# Supplementary Note: Stepwise Substitution of an Antibody Fv against a Fungal Roadblock/LAMTOR2 Domain Protein

## Target and binding site

The target was a Roadblock/LAMTOR2 domain-containing protein from Agaricomycetes, the class that includes most mushroom-forming fungi. The sequence used may be a single domain of it.

Target sequence: MTDTAPARSSFVPPNSSSTNNAPTSADISPELTQTLSMLSTHRSVLGYILLAHPMHSTGVSIIRSSGVVFDGDSGKKYAGMIAKIIETVREGVEEIGEEDEVKFMRIRTKRHEIMISPDDKYLLAVLHDPSS

The binder was an antibody Fv, a heavy (VH) and a light (VL) variable domain.

Starting design: VH: QVQLQQSDAELVKPGASVKISCKASGYTSDSYSIHWVKQKPEQGLEWIGYISLSDGDAKYNEKFKGKATLTADKSSSTAYMQLNSLTSEDSAVYFCKMIYEPYWGQGTTLTVSS VL: DIVMTQSQKFMSTSLGNRVSVTCKASQNVIDLLAWFQQKPGQSPKTLIYSASTRNSGVPDRFTGSGSGTDFTLTINNVQSEDLAEYFCQQLRFLPLTFGGGTKLEIK

Modelled complex:
């Protein structure tokens, strides 16, 4: 996922798998840690996945995840999908609006709802059951 | 091709502790969890818990809190389950598994002798 | 804890027949359900996940169906190698509970 703000000064080159600038699980604030913990206990939440926001070449930069739905290869597939969706919507919003940016996205499918909350460092995606 | 290799069968006395290992090989992701399952013939299958190899976070069935401790060594792709204060009720076959992969470990038989 | 009930503990059938193994959850688990096969003396093998998705290498005569609380594993054209015990497991809420199992015997 790439932050397309006009000043891309926080951009890390795509091919660096060992970059020291990319967020890690150790960089998560206490506030975010508490939020993630509360999400993992909520009965309607099937899981969450926290991605690094920086523009990386791999398409998958999972910092933390919870819930069986995001385990292993399933988590990687979701991460790739989320990154692609956010990048596409970001490009569209910027094309329409002057320096506008996505703050929150909710995607309701037939079975689930995916809520995506990007910020400067992270993309947080939560999969939940809206009917519960 | 993913394979899960468990440590050998154990015969132990009541009150002892045992540590069962589960080594993953052939998996291309380091973002997976190892789940542990207990099987007794009369009681079926019980989920014990899982441990994430990505960050070492473990979740437990409340029934097994205090009985089981899950750890992992990411560098060797090995998960461990320690069972404490063993009684005859702990005699069972213990499996490790990944959720979405077909592969279960071969099982480790634990016998707590009377 | 979510109770997973497989009301049929034993089933007996003949080669070529169609059998259905049922599994009922005490609460809605959406499609977060897996089916396992355990042949005598062997460790279990995951057949189906997400209620209906066959794992690689699983013959297409095995089909999973259902959502919510009622799930079915159907085995068409039963073969001799299908002699096994079949378990369901819900994957929505911790602890990830299993059904009691259904043993399939082949006459």
């Amino acid at each position: 996922m790439t932050d397309t703000a006009p000043a891309r000064s926080s951009f890390v080159p795509p091919n660096s798998s060992s970059t020291n600038n990319a967020p890690t699980s150790a960089d998560i604030s206490p506030e975010l840690t508490q939020t993630l913990s509360m999400l993992s206990t909520h009965r309607s939440v099937l899981g969450y996945i926290l991605l690094a926001h920086p523009m990386h070449s791999t398409g998958v930069s999972i910092i933390r995840s919870s819930g069986v739905v995001f385990d292993g290869d399933s988590g990687k597939k979701y991460a790739g999908m989320i990154a692609k969706i956010i990048e596409t919507v970001r490009e569209g919003v910027e094309e329409i609006g002057e320096e506008d940016e996505v703050k929150f996205m909710r995607i309701r499918t037939k079975r689930h709802e995916i809520m995506i909350s990007p910020d400067d460092k992270y993309l947080l995606a939560v999969l939940h059951d809206p009917s519960s | 091709q993913v394979q899960l290799q468990q440590s050998d069968a154990e015969l132990v006395k009541p009150g002892a502790s045992v540590k069962i290992s589960c080594k993953a090989s052939g998996y291309t992701s380091d973002s997976y969890s190892i789940h542990w399952v207990k099987q007794k013939p009369e009681q079926g299958l019980e989920w014990i818990g899982y441990i994430s190899l990505s960050d070492g976070d473990a979740k437990y069935n409340e029934k097994f809190k205090g009985k089981a401790t899950l750890t992992a060594d990411k560098s060797s792709s090995t998960a461990y389950m320690q069972l404490n204060s063993l009684t005859s009720e702990d005699s069972a076959v213990y499996f490790c598994k990944m959720i979405y992969e077909p592969y279960w470990g071969q099982g480790t038989t634990l016998t707590v002798s009377s | 804890d979510i109770v997973m009930t497989q009301s049929q503990k034993f089933m007996s059938t003949s080669l070529g027949n169609r059998v259905s193994v049922t599994c009922k959850a005490s609460q809605n688990v959406i499609d977060l359900l897996a089916w396992f096969q355990q042949k005598p003396g062997q460790s279990p093998k995951t057949l189906i996940y997400s209620a209906s998705t066959r794992n690689s290498g699983v013959p297409d005569r095995f089909t999973g169906s259902g959502s919510g609380t009622d799930f079915t594993l159907t085995i068409n054209n039963v073969q001799s190698e299908d002699l096994a015990e079949y378990f369901c497991q819900q994957l929505r809420f911790l602890p990830l509970t299993f059904g009691g199992g259904t043993k399939l015997e082949i006459k």

Binder residues carry the prefix H: or L:, and residues without a prefix belong to the target. Numbering is sequential along each chain, not a standard antibody scheme. Every structure and every effect on binding described here was computed; none was measured in an experiment.

In the starting model, the heavy chain covered the target stretch from V68 to K76, which combines apolar V68 with acidic D71 and D73 and basic K76. H:Y27, H:S29, H:S31 and H:S33 of CDR-H1 lay along G72, D73, K76 and D71, while H:I99 and H:Y100 of CDR-H3 met V68. The light chain covered a more mixed surface: R43, L46, V69, R111 and D129. Each step below substituted one or two residues in the incumbent, the best design up to that point.

## L:I30Y with L:F93Q

Both positions are in the light chain. L:I30 (CDR-L1) packed against L46 and D129, and L:F93 (CDR-L3) lay against R43. The step put a larger, polar aromatic at the first position and an uncharged amide at the second.

The pair was predicted to diminish binding, and the incumbent was kept. Neither new side chain was placed reliably in the model. Glutamine probably gave up the aromatic surface that had covered R43, but the two effects cannot be separated.

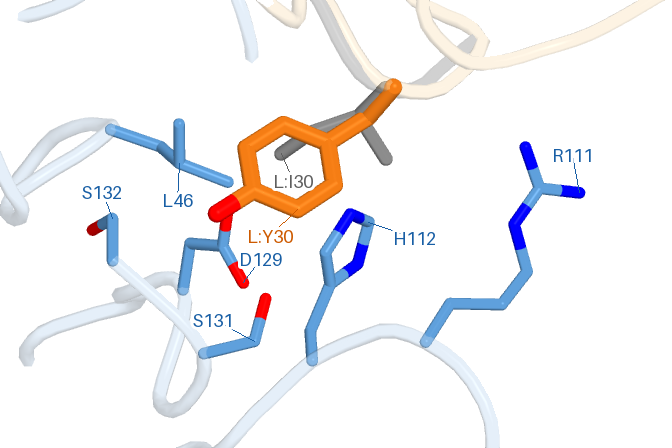
Close-up of L:I30Y near target L46, R111, H112 and D129, with the old side chain in gray, the new one in orange and target residues in blue. In every panel, a dashed line is a polar contact in that particular model; some don't hold up in repeat predictions, and the text doesn't count them.

## L:D31S

L:D31 (CDR-L1) formed a salt bridge with R111 and packed against it. Serine is smaller and carries no charge.

Predicted affinity was lower, so the incumbent stood. No dependable position emerged for the serine. The likely reason is that it offered R111 neither a charge nor much surface.

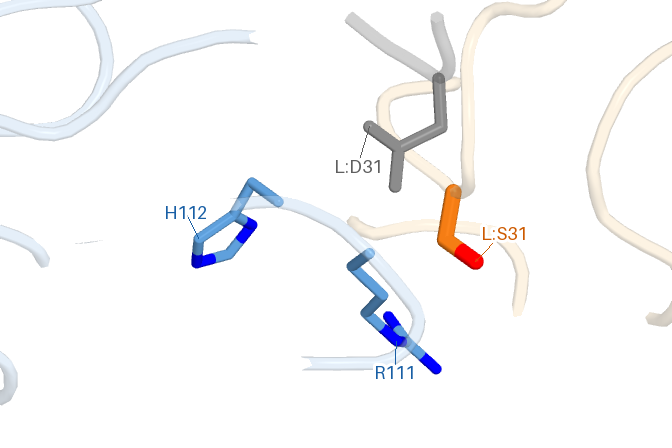
Close-up of L:D31S beside target R111 and H112.

## L:L32Q with L:F93R

L:L32 (CDR-L1) packed against V69, and L:F93 again covered R43. The substitutions introduced a polar side chain beside V69 and a positive one beside R43.

This combination was predicted to be deleterious and was not carried forward. The model gave no trustworthy placement for either residue. A polar group facing valine and an arginine facing R43 both look unfavorable, though their shares remain unknown.

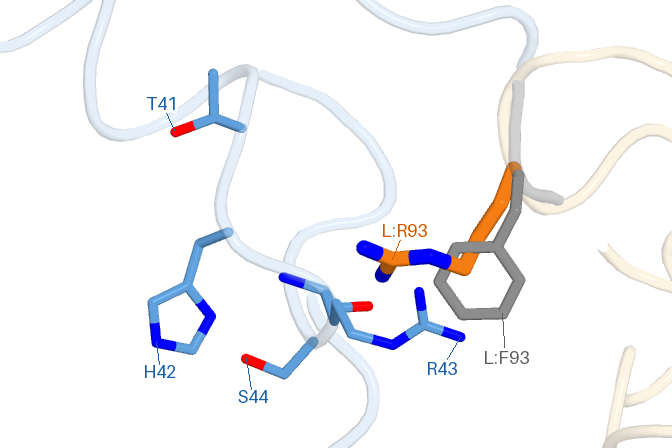
Close-up of L:F93R near target T41, H42, R43 and S44.

## H:Y100F with L:L32Y

H:Y100 (CDR-H3) made a hydrogen bond to the backbone of V68 and packed against S74. Phenylalanine keeps the ring but drops the hydroxyl. In the light chain, L:L32, in contact with V69, became the bulkier tyrosine.

Binding was predicted to weaken, and the incumbent remained in place. Both new side chains were modelled without certainty. Phenylalanine cannot make the hydrogen bond to V68, which may account for part of the loss; the contribution of L:L32Y was not isolated.

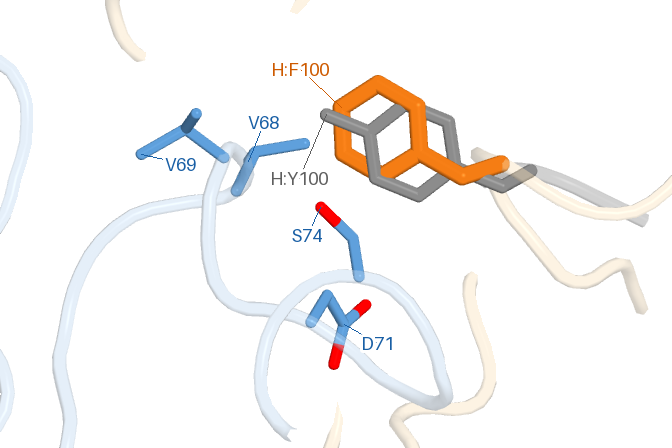
Close-up of H:Y100F near target V68, V69, D71 and S74.

## H:Y27H with H:S29R

These neighbors sit in CDR-H1. H:Y27 made a hydrogen bond to the backbone of D73, and H:S29 packed against K76. Histidine is smaller than tyrosine, while arginine brought a long, positive side chain toward a lysine.

The double substitution was predicted to diminish binding, leaving the incumbent unchanged. Neither residue settled into a well-defined position. Repulsion between H:R29 and K76 is a plausible cause, but H:Y27H may have contributed.

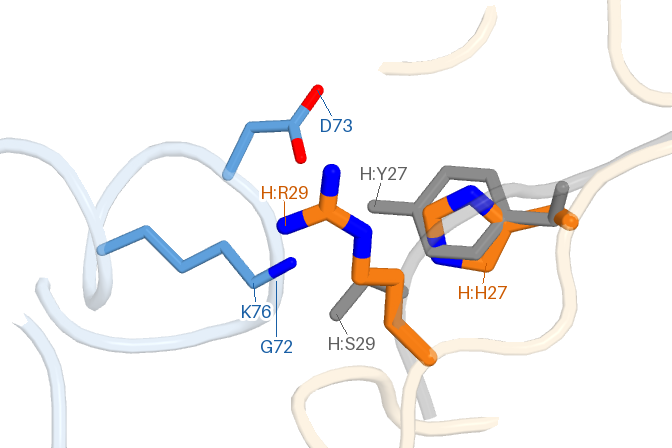
Close-up of H:Y27H and H:S29R near target G72, D73 and K76.

## L:D31Y

This step returned to L:D31, which still held its salt bridge with R111. Tyrosine gives up the negative charge for a large aromatic ring with a hydroxyl.

The substitution was predicted to boost binding by a large margin, and the design carrying it became the incumbent. L:Y31 packed against both R111 and H112 and formed a hydrogen bond to H112. The whole pose shifted. H:E101 gained a hydrogen bond to the backbone of D73, and L:S50 (through its backbone) and L:S52 gained hydrogen bonds to R111; H:Y100 lost its bond to the V68 backbone, and L:R92 lost its packing against L46 and D129. The broad, polar aromatic surface probably suited R111 and H112 better than a small acid, with the shift adding contacts elsewhere.

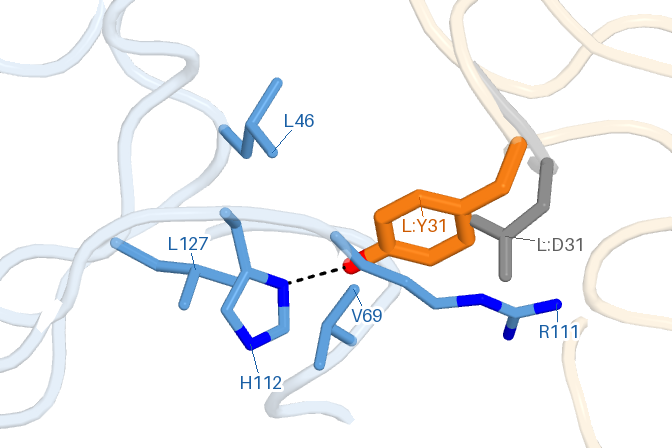
Close-up of L:D31Y near target L46, V69, R111, H112 and L127.

## H:T28P with H:S31I

H:T28 made only slight contact with K76. H:S31 held a hydrogen bond between its own backbone and that of G72. Both substitutions, in CDR-H1, replaced small polar residues with apolar ones, and proline is also rigid.

The pair was predicted to be strongly deleterious, and the incumbent was retained. Neither replacement had a reliable modelled position. Since the H:S31 bond used only backbone atoms, the contacts do not show why isoleucine should break it, and either substitution could be responsible.

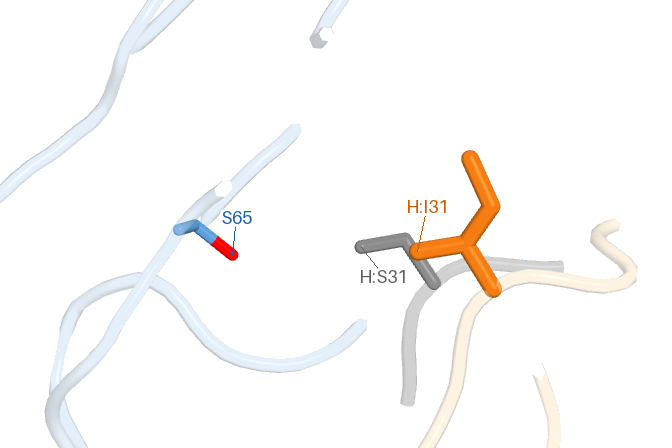
Close-up of H:S31I beside target S65.

## H:Y100M with L:Y31N

In the shifted pose, H:Y100 packed against V68, V69 and S74, and L:Y31 contacted R111 and H112. Methionine is apolar and flexible; asparagine is polar but much smaller than tyrosine.

Predicted affinity was lower than the incumbent's, and neither change was kept. H:M100 retained contact with V68 alone. L:N31 had only weak contact with R111 and H112, the L:S50 backbone bond to R111 was lost, and L:R92 came near the like-charged R43. Asparagine's lack of an aromatic surface is a likely factor, but the pairing leaves the role of methionine open.

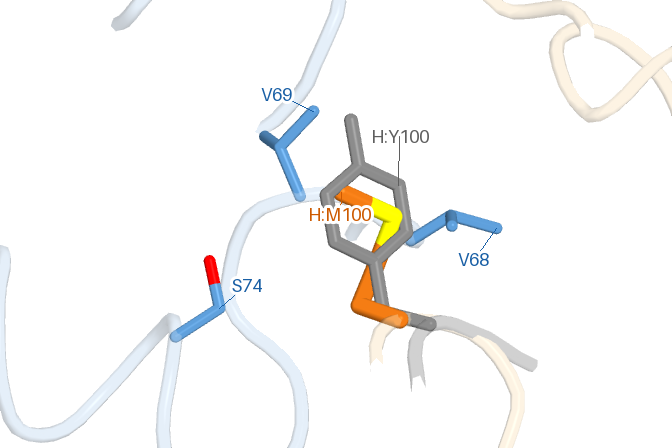
Close-up of H:Y100M near target V68, V69 and S74.

## H:Y27D with H:Y32A

H:Y27 now packed against D73 and hydrogen-bonded to both its side chain and its backbone. H:Y32, also in CDR-H1, lightly contacted D71 and G72. The step placed an acid at the first position and a minimal side chain at the second.

A large loss of binding was predicted, and the incumbent was unaltered. The model could not place either new residue with assurance. Aspartate facing D73 would set two negative charges together, a probable cause, although the loss of H:Y32 may also have mattered.

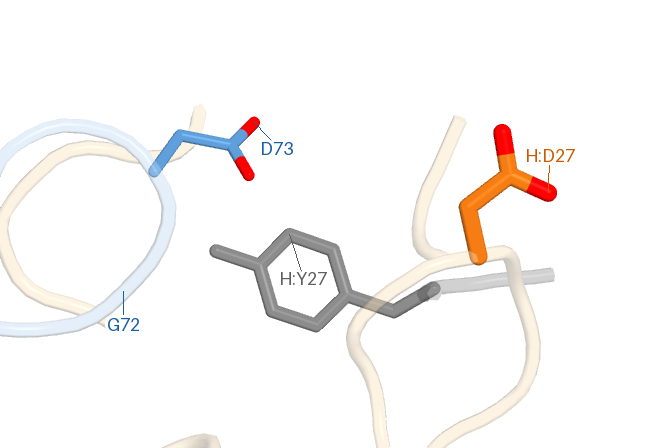
Close-up of H:Y27D near target G72 and D73.

## H:S52N with H:Y100L

H:S52 (CDR-H2) had no lasting contact with the target. H:Y100 still rested on V68, V69 and S74. The first substitution lengthened a polar side chain; the second replaced an aromatic residue with a compact apolar one.

Together they were predicted to be beneficial, and both were carried forward. H:N52 grazed S65, while H:L100 packed against V68 only. H:E101 also moved close to the like-charged D71. The contacts, fewer at position 100 than before, do not explain the gain, and it cannot be assigned to either substitution.

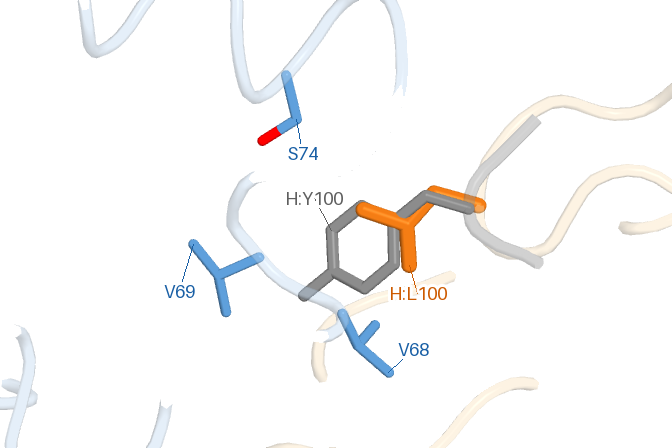
Close-up of H:Y100L near target V68, V69 and S74.

## L:L32W

In the new incumbent, L:L32 packed against L46. Tryptophan is also largely apolar but far bulkier.

The change was predicted to diminish binding severely, and leucine was kept. Tryptophan had no dependable modelled position. Its size is the likeliest problem, and as a lone substitution it bears the whole effect.

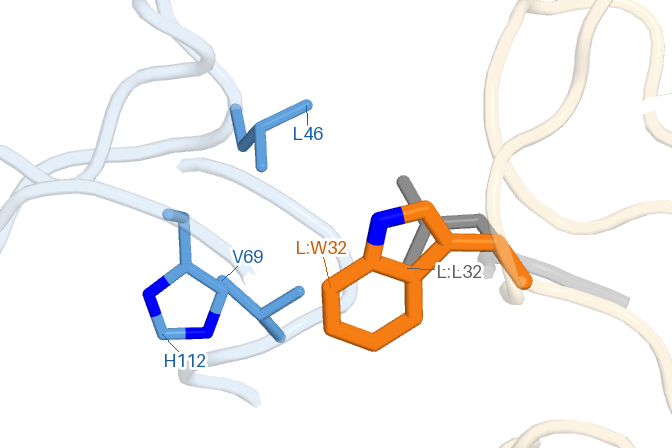
Close-up of L:L32W near target L46, V69 and H112.

## H:S29K with L:Y31N

H:S29 packed against G72 and K76, and L:Y31 kept its packing against R111 and H112 and its hydrogen bond to H112. The step set a lysine near K76 and shortened the light-chain residue to asparagine.

The result was predicted to be highly deleterious, so the incumbent stayed. Neither side chain was confidently positioned. Like charges at H:K29 and K76, together with the loss of the tyrosine ring, offer a reasonable but unseparated explanation.

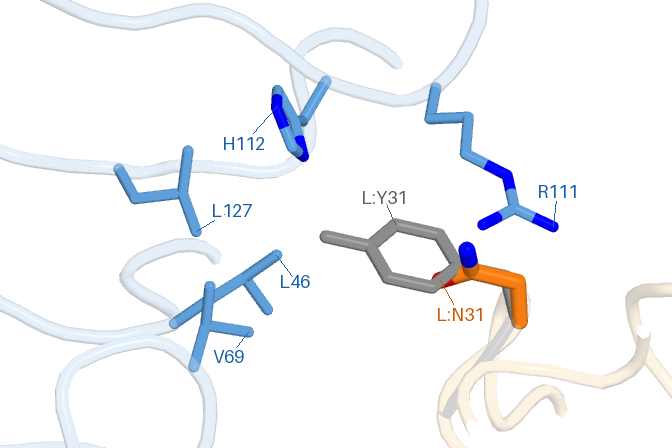
Close-up of L:Y31N near target L46, V69, R111, H112 and L127.

## H:Y32D with L:R92I

H:Y32 lightly touched D71 and G72. L:R92 (CDR-L3) formed a salt bridge with D129 and a hydrogen bond to S132. An acid replaced the first residue and an apolar side chain the second.

Predicted affinity fell sharply, and the incumbent was retained. The binder adopted a different pose, with H:D32 making faint contact with Q34 and L:I92 packing against L124. Isoleucine cannot form the salt bridge with D129, which may have helped displace the original pose; aspartate's part is unresolved.

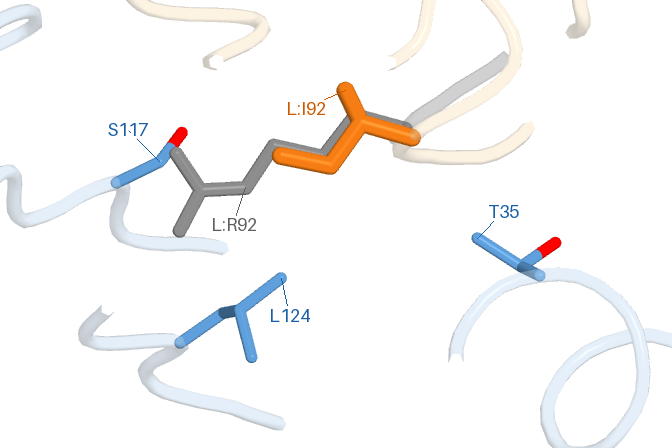
Close-up of L:R92I near target T35, S117 and L124.

## H:S29W with H:S31N

H:S29 lay against G72 and K76, and H:S31 kept its backbone-to-backbone hydrogen bond with G72. Tryptophan added a large aromatic surface, and asparagine a longer polar side chain.

The pair was predicted to boost binding, and the resulting design became the incumbent. H:W29 packed against I62, G72 and K76 and hydrogen-bonded to the G72 backbone. H:N31 kept the backbone bond and added a hydrogen bond to S65. H:E101 gained packing against D73, while H:Y27 lost contact with G72 and H:T28 lost a hydrogen bond to K76. The larger, uncharged surface at position 29 and the new polar contact at 31 probably both fit this region, but their shares are unknown.

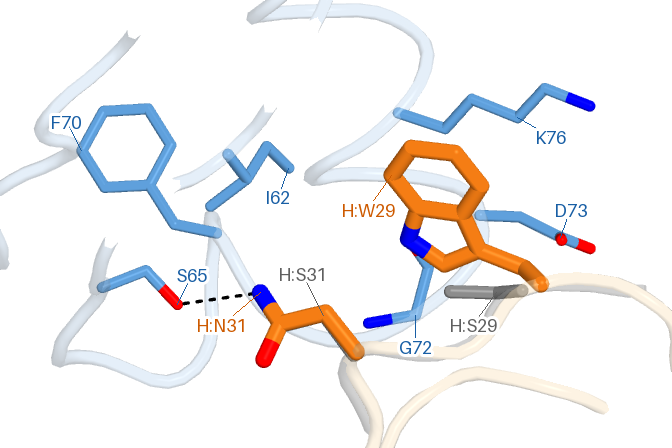
Close-up of H:S29W and H:S31N near target I62, S65, F70, G72, D73 and K76.

## H:N31E with L:A51L

H:N31 held its bonds to S65 and the G72 backbone. L:A51 (CDR-L2) sat at the edge of R111. Glutamate introduced a negative charge within reach of K76, and leucine enlarged the apolar side chain.

The step was predicted to be deleterious and was set aside. H:E31 did form a salt bridge with K76 and kept the backbone bond, but lost the one to S65. L:L51 still had only marginal contact with R111. H:Y32 gained contacts with G72 and D73, whereas H:Y27 lost all of its interactions with D73. The new salt bridge probably did not repay those losses.

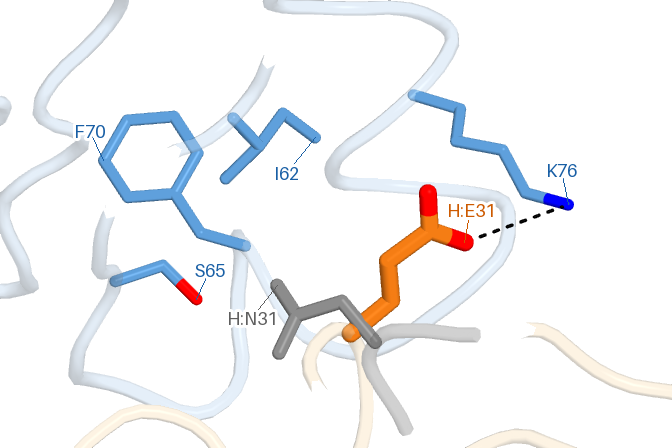
Close-up of H:N31E near target I62, S65, F70 and K76.

## H:Y32W

H:Y32 had only light contact with D71 and G72. Tryptophan offered a larger aromatic surface at the same place.

Binding was predicted to weaken, and tyrosine was kept. H:W32 packed against G72 and D73, and H:N31 gained a hydrogen bond to the F70 backbone. In exchange, H:W29 lost its bond to the G72 backbone and H:E101 its packing against D73. The added bulk probably disturbed neighboring contacts.

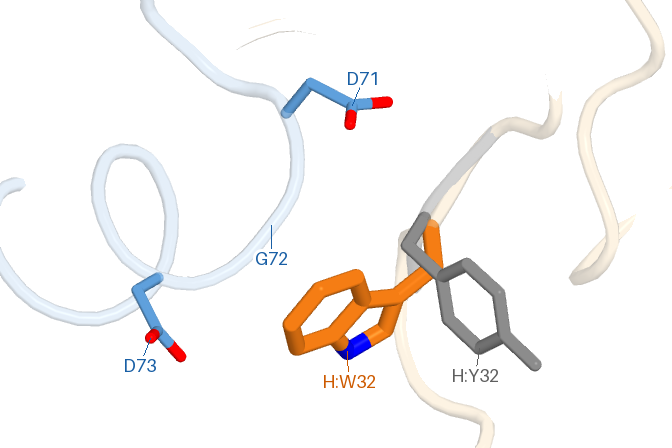
Close-up of H:Y32W near target D71, G72 and D73.

## H:L100R with L:L32A

H:L100 packed against V68, and L:L32 made slight contact with L46 and V69. The step put a long, charged side chain at the first position and cut the second back to a methyl group.

The pair was predicted to be strongly deleterious, and the incumbent held. Neither new residue was modelled with confidence. Arginine's charge is poorly matched to apolar V68, a likely contributor, while the cost of L:L32A was not isolated.

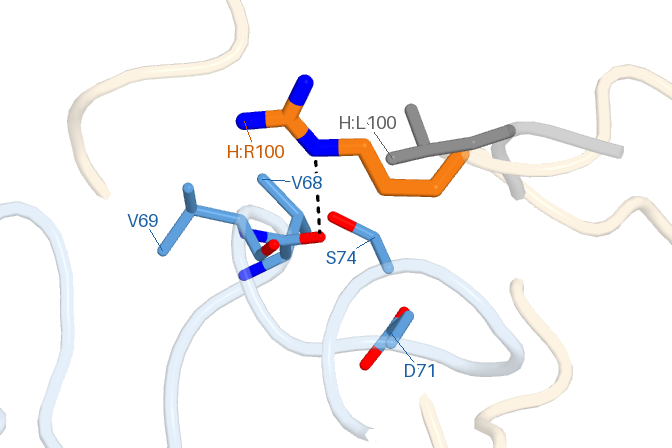
Close-up of H:L100R near target V68, V69, D71 and S74.

## The final design

The last incumbent was the best design overall, with predicted affinity far higher than that of the start. It carried H:S29W, H:S31N, H:S52N, H:Y100L and L:D31Y.

Final design: VH: QVQLQQSDAELVKPGASVKISCKASGYTWDNYSIHWVKQKPEQGLEWIGYINLSDGDAKYNEKFKGKATLTADKSSSTAYMQLNSLTSEDSAVYFCKMILEPYWGQGTTLTVSS VL: DIVMTQSQKFMSTSLGNRVSVTCKASQNVIYLLAWFQQKPGQSPKTLIYSASTRNSGVPDRFTGSGSGTDFTLTINNVQSEDLAEYFCQQLRFLPLTFGGGTKLEIK

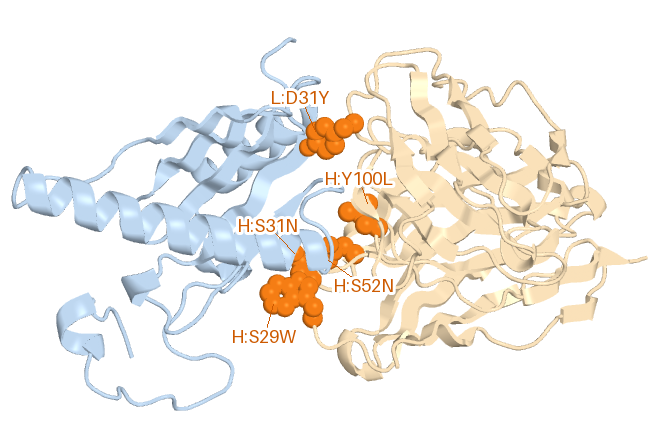
The whole final complex, with the target in pale blue, the binder in pale orange and the side chains that differ from the start as orange spheres.

## What this target wants from a binder

At L:31, facing R111 and H112, the predictions favor tyrosine. It surpassed aspartate on its own, serine failed on its own, and asparagine appeared only in losing pairs.

Along G72, D73 and K76, they favor a large, uncharged aromatic at H:29 and a polar asparagine at H:31, although these were tested only together. Arginine and lysine at H:29 both fared poorly in pairs, consistent with avoiding positive charge near K76. Tyrosine is favored at H:27, where its contacts with D73 argue against an acid. At H:32, tryptophan alone was worse than tyrosine, and alanine and aspartate did poorly in pairs.

Near V68, the predictions favor leucine at H:100, with the caveat that it arrived with H:S52N; arginine there is best avoided. Leucine also remains the choice at L:32, by L46 and V69: tryptophan alone was much worse, and glutamine, tyrosine and alanine all belonged to losing pairs.

At the light-chain edge, the predictions favor keeping L:R92 for its salt bridge with D129, L:F93 against R43 and L:I30 against L46 and D129, though replacements at these three were tried only in combination. More broadly, a new contact is worth having only if its neighbors keep theirs: both H:N31E and H:Y32W gained interactions, yet the designs carrying them were predicted to bind less well.